# A helical minibinder against a sigma-70 factor

A tyrosine sits amid a patch of tryptophans and leucines on our target, a sigma-70 family RNA polymerase sigma factor from Bacillaceae. An 89-residue minibinder lays helix 1 across this patch, while its helix 3 extends to a more charged surface nearby. All structures and binding effects here are predicted by computation, not measured.

Target sequence: MNKKQIEDLIYEYHWRKKEVDRLETIIWGGYSKAPSTGLVQQFGIEATLPKPNTSIKSKAEVEALDARELRLYKRWLAFNRKTEAVEIMVDYLDNEKQMIILDCMMEGMSYRSIADHLSLNRNKVRELKESMLCQICQKCHFLHELNLEKSAV

Starting binder: PSASQEIALRVATMIQLQINELGIKSPELLQQMHDIVAELRRIAADDSLSDKERMAKVEAQKARFKEVMKGIKENTRLYFLKEDKKKNQ

Folding the sequences together gives this model.
Amino acid sequence: MNKKQIEDLIYEYHWRKKEVDRLETIIWGGYSKAPSTGLVQQFGIEATLPKPNTSIKSKAEVEALDARELRLYKRWLAFNRKTEAVEIMVDYLDNEKQMIILDCMMEGMSYRSIADHLSLNRNKVRELKESMLCQICQKCHFLHELNLEKSAV
Amino acid sequence: PSASQEIALRVATMIQLQINELGIKSPELLQQMHDIVAELRRIAADDSLSDKERMAKVEAQKARFKEVMKGIKENTRLYFLKEDKKKNQ
């Protein structure tokens, strides 16, 4: 993973974390409706046969996740993997201003906002950020093993 | 089935999917997660529980699961830091 990919992962944290939190509410908290078996319920294409009276789901089918729920759970898992990777990056930094810059980027702040927060000019913030990304790129070897969701294990 | 029975089964299914997707290697942590799933399924099947009683038991198992996940996350973090420190020597 190169510095640009690491920078993108850090700036993407803000909206990925919001989606993770939203999906956690769906997965763990707010089941207000019976699960849907989606694809199975769309069977009405068999030609001349009347549709069976199977709108009432069996007790065994209640335990199955439908295709939508499974898709949302897989998204939660993939996004959570990426956000957790970003959350570990701070432990590789020794410079307090770089730790704050990382946190600010994770919140989606602009260079101007970060510079104002730290009482630094924007060029100094850029220098600290580039040095930070270089350190992460060199020191965080786990990022090469967790490189995007397609290499997740 | 009651609403609380459906919720208990749904939470058990979500935890089982997480077990399958995470590739947990620790036999002890795997057993703890399997025990939580089994307990949620027993809670769902117990027709003698009121919805209030069943939901309280479901919340207890969700809290237990959250604590197991905190441990997994911290162990993962410490593992990567330790291995990367060795590589960065």

Each trial makes one replacement in the baseline, the best binder so far.

## Along helix 1

Problem: Binder I7 only grazes target Y31. What follows from I to E at position 7?

Solution: The variant is predicted to bind worse. E7 finds no steady partner and the binder shifts: helix 3 gains contacts, but M14 and I15 leave target W28. The isoleucine may help position helix 1.

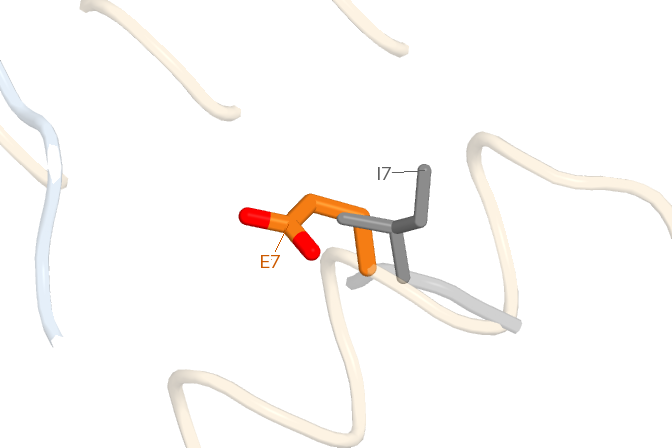
I to E at position 7, old binder overlaid on the new pose, with the old side chain gray, the new orange, and no target residue (blue in other close-ups) near enough to draw. Here and below, any dashes link polar atoms that lie close in one sampled model; a bond that most other predictions lack is treated as absent in the text.

Problem: Binder M14 rests against target I27, W28, L65 and Y73. How does M to L at position 14 fare?

Solution: The calculation favors it, and it becomes the baseline. L14 keeps those partners in a shifted pose, where binder R10 hydrogen-bonds to the backbone of target I27 and binder E21 pairs with target R81. The shorter, branched leucine plausibly seats the helix better.

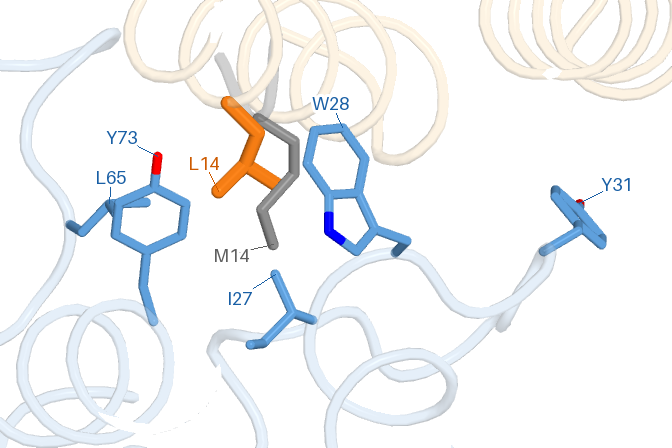
M to L at position 14, with target I27, W28, L65 and Y73.

Problem: Besides that salt bridge, binder E21 touches target L77. What does the shortening of E to D at position 21 do?

Solution: This design is predicted to bind far better and is the new baseline. D21 hydrogen-bonds to target Y73, lies against Y73 and L77, and trades the salt bridge for a hydrogen bond from its own backbone to target R81. The shorter reach probably suits the tyrosine, although contacts also change at binder Q18 and K73.

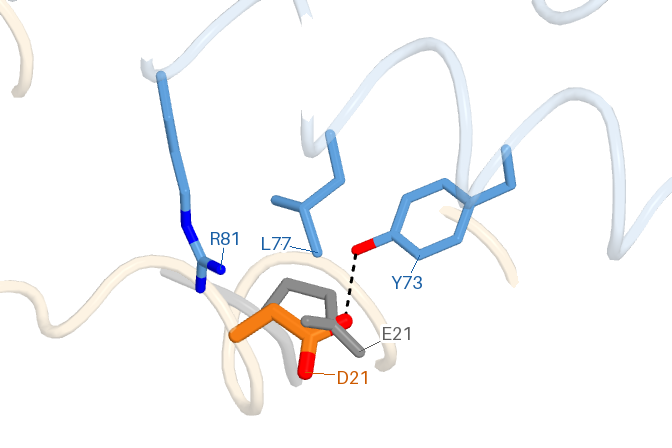
E to D at position 21, with target Y73, L77 and R81.

Problem: Binder E6 leans on target V62. What comes of reversing its charge, E to K at position 6?

Solution: Predicted binding hardly changes, so E6 stays. K6 merely brushes target L49, suggesting that neither charge matters much here.

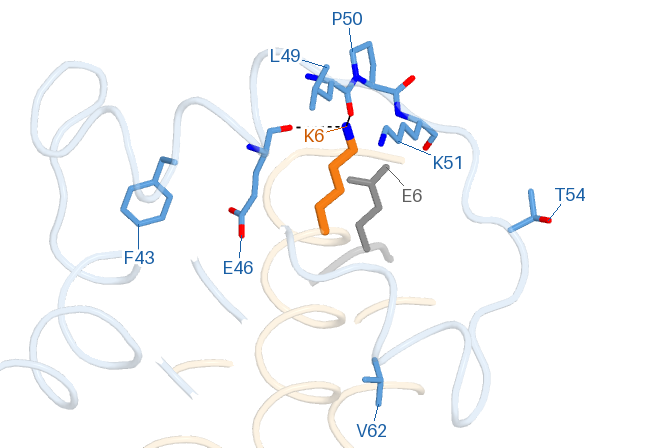
E to K at position 6, with target residues including L49 and V62.

Problem: Binder I15 touches target W28. How does I to V at position 15 compare?

Solution: The calculation has no real preference, and I15 remains. Valine scarcely reaches the ring, so this contact seems to contribute little.

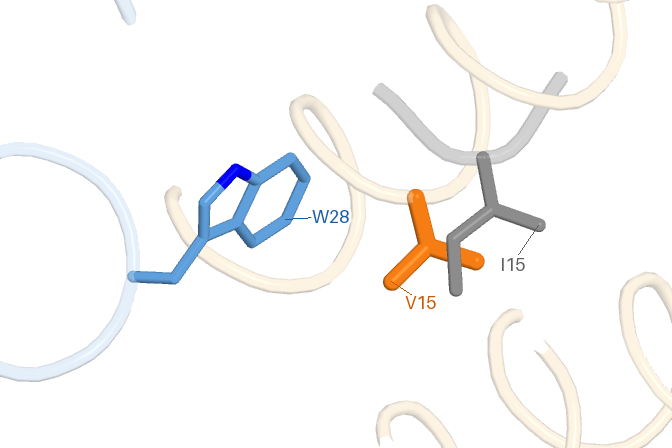
I to V at position 15, with target W28.

## Along helix 3

Problem: Binder D84 hydrogen-bonds to target Y92 and to the backbone of target H141 and F142. What happens with D to N at position 84?

Solution: The replacement is strongly disfavored by the calculation. N84 still touches target Y92, but those hydrogen bonds vanish, the pose shifts, and binder N88 releases target K139. A carboxylate can accept backbone hydrogen bonds with both oxygens, a role the similarly sized amide probably cannot fill.

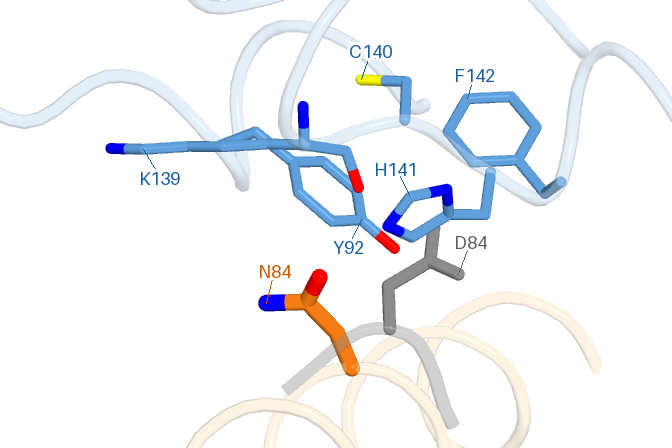
D to N at position 84, with target Y92, K139, H141 and F142.

Problem: Binder F65 lies against target W28. What should we expect of F to L at position 65?

Solution: It is predicted to bind about as well, and the baseline stands. L65 makes only glancing contact with the tryptophan, so the aromatic pairing appears dispensable.

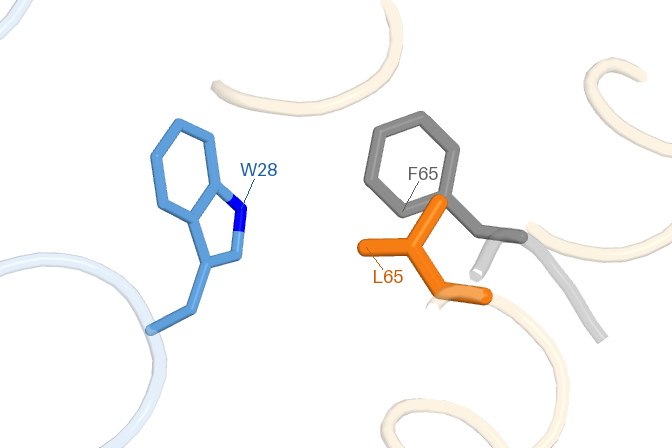
F to L at position 65, with target W28.

## Beside target Y73

Problem: Binder L17 presses on target Y73 and hydrogen-bonds to it through the binder backbone. What does L to Y at position 17 bring?

Solution: The prediction is essentially unchanged, so L17 stays. Y17 keeps both interactions and also reaches target L65 and L70. There seems to be room for a ring, but no reward for it.

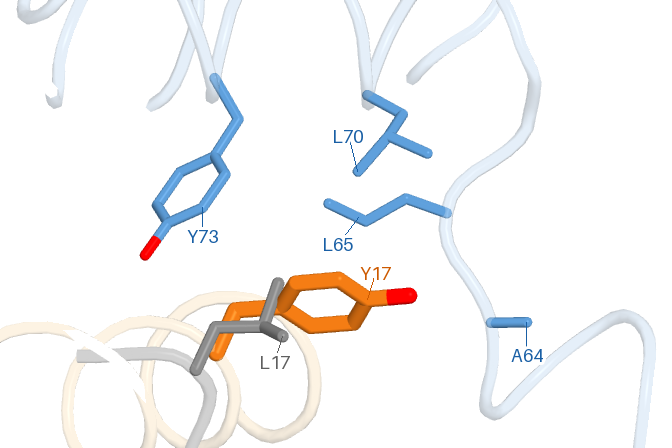
L to Y at position 17, with target L65, L70 and Y73.

Problem: Take the same leucine against target Y73. What about L to G at position 17?

Solution: Glycine is predicted to bind far worse. It holds no steady contact, and the binder adopts a different pose. Since leucine and tyrosine both serve, the likely causes are lost bulk and glycine's tendency to loosen helices.

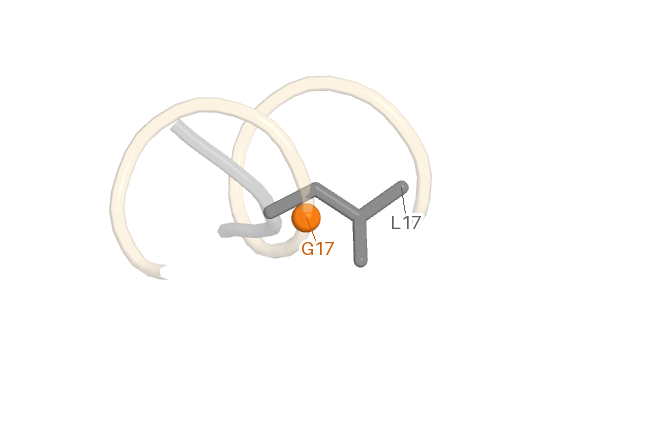
L to G at position 17, old binder overlaid on the new pose, with no target residue close enough to draw.

## Across both helices

Problem: Binder F80 contacts target F142 and L146, and its backbone hydrogen-bonds to target Y92. How does F to Y at position 80 do?

Solution: It is neither favored nor disfavored by the calculation, and F80 remains. Y80 keeps the same contacts despite a shift in pose, so the hydroxyl apparently adds little.

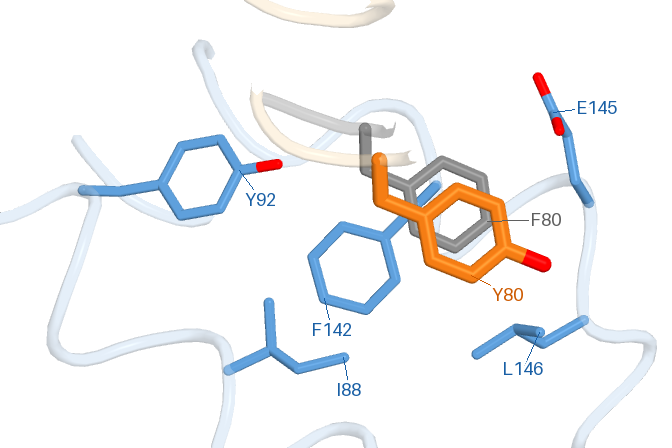
F to Y at position 80, with target Y92, F142 and L146.

Problem: Binder K62 hydrogen-bonds to the backbone of target W28. Where does K to Y at position 62 lead?

Solution: Predicted binding stays level, leaving the baseline alone. Y62 loses the bond but settles against target W28 and Y31, perhaps an even trade.

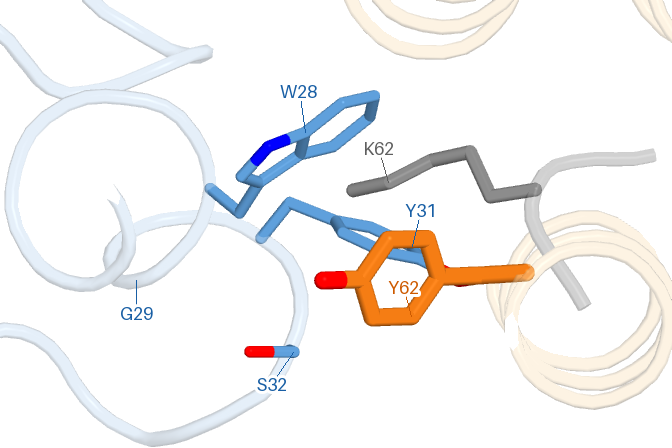
K to Y at position 62, with target W28, G29, Y31 and S32.

Problem: Binder D21 touches target Y73 and L77, with hydrogen bonds to Y73 and R81. What results from D to L at position 21?

Solution: The calculation strongly disfavors it. L21 keeps the packing but makes neither hydrogen bond, and as the pose shifts, binder L17 loses its own bond to target Y73. With glutamate also behind aspartate, this position seems to need both short reach and polarity.

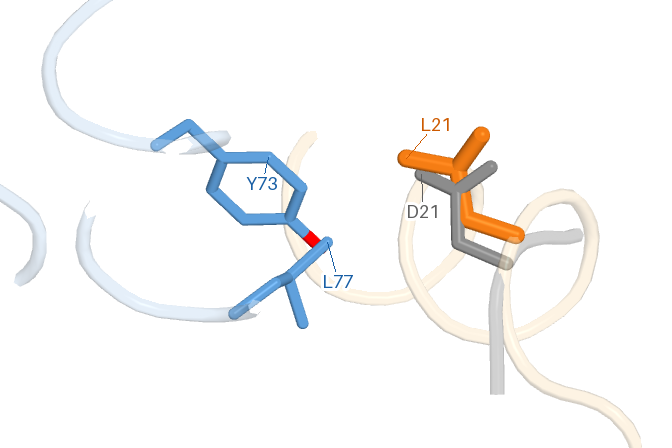
D to L at position 21, old binder overlaid on the new pose, with target Y73 and L77.

Problem: Binder L14 now sits among target I27, W28 and L65. What if the branch moves, with L to I at position 14?

Solution: The two are predicted to bind similarly, and L14 is kept. I14 meets the same residues, suggesting that either branched shape fits.

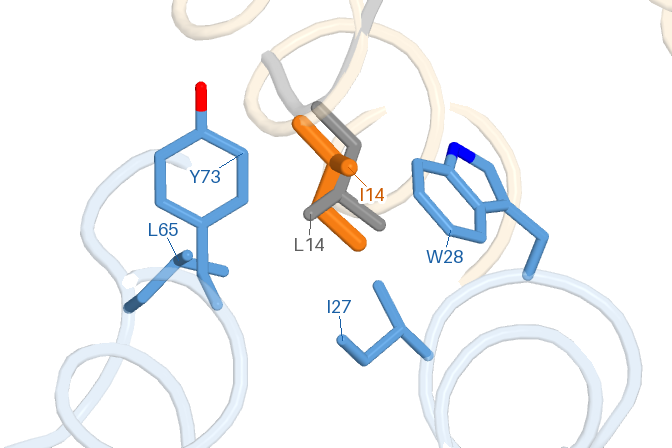
L to I at position 14, with target I27, W28, L65 and Y73.

Problem: Binder D51 has no lasting contact with the target. What is the effect of D to V at position 51?

Solution: The calculation registers little difference, so D51 stays. Valine finds no partner either, presumably because this position lies outside the interface.

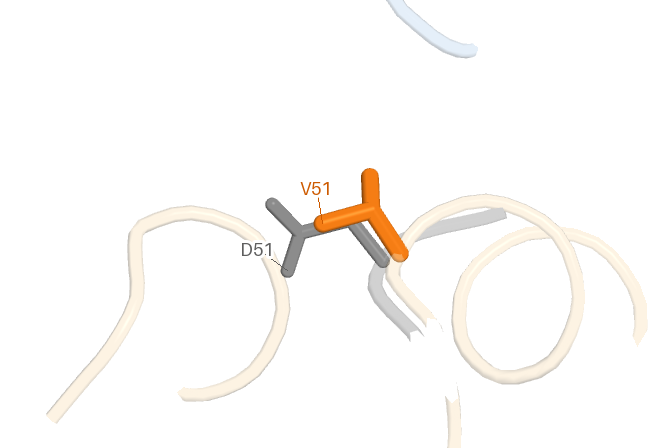
D to V at position 51, old binder overlaid on the new pose, with no target residue in drawing range.

Problem: Return to binder I15, against target W28. How does a deeper cut, I to A at position 15, turn out?

Solution: Alanine is predicted to bind about equally, and the baseline holds. Like valine, it only skims the tryptophan, further evidence that bulk is optional here.

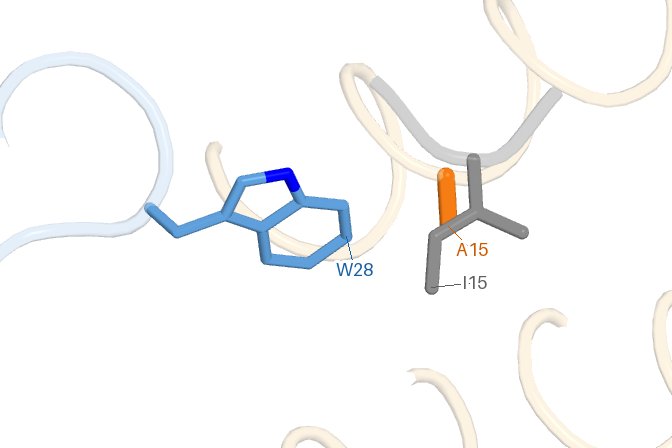
I to A at position 15, with target W28.

Problem: Binder L9 just brushes target E63. What does L to Q at position 9 do?

Solution: This trial is a computed tie, so L9 remains. Q9 forms no stable contact, and there was probably little to lose.

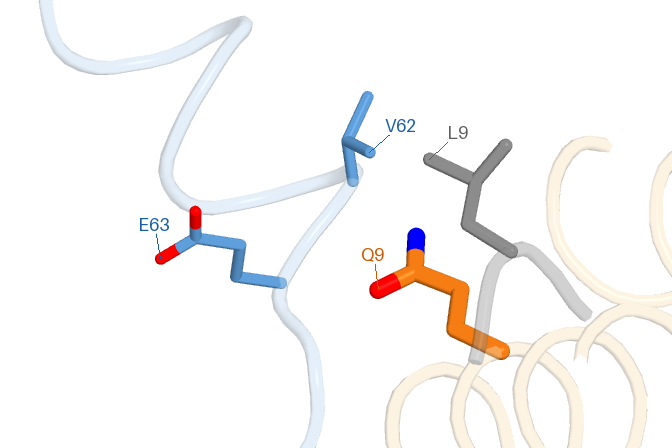
L to Q at position 9, with target V62 and E63.

Problem: Binder F80 still meets target Y92, F142 and L146. What about a larger ring, F to W at position 80?

Solution: Predicted binding is much the same, and F80 is retained. W80 preserves those contacts and adds target E145, so the site appears tolerant of ring size.

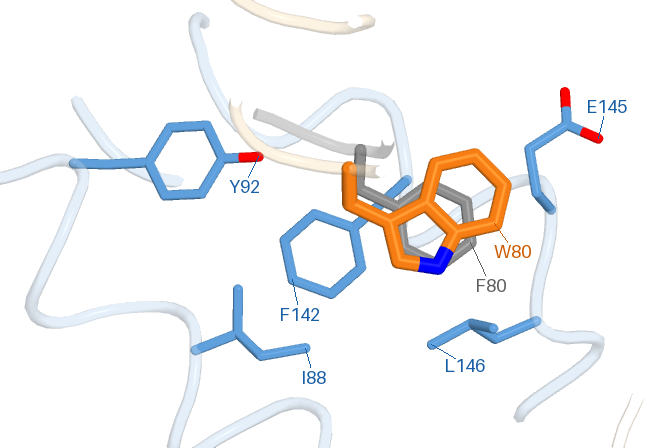
F to W at position 80, with target Y92, F142, E145 and L146.

## The whole interface

The best design carries M to L at position 14 and E to D at position 21. It is predicted to bind far better than the start, and its interface is modelled with confidence.

Final binder: PSASQEIALRVATLIQLQINDLGIKSPELLQQMHDIVAELRRIAADDSLSDKERMAKVEAQKARFKEVMKGIKENTRLYFLKEDKKKNQ

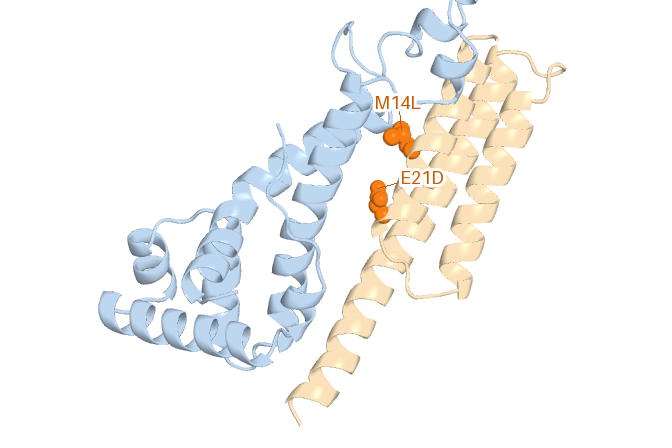
The final complex, target pale blue and binder pale orange, with the side chains that differ from the start as orange spheres.

What does this target want? The predictions favor aspartate at binder position 21, hydrogen-bonded to target Y73, and at binder position 84, gripping target Y92 and the backbone of H141 and F142. They also favor a branched hydrophobic side chain at position 14 and a substantial one, leucine or tyrosine, at 17. Any of the aromatic rings tried serves at 80, while the replacements tried at 6, 9, 15, 51, 62 and 65 matter little.

In the binder, the predictions argue against glutamate at 7, glycine at 17, glutamate or leucine at 21, and even the modest step to asparagine at 84.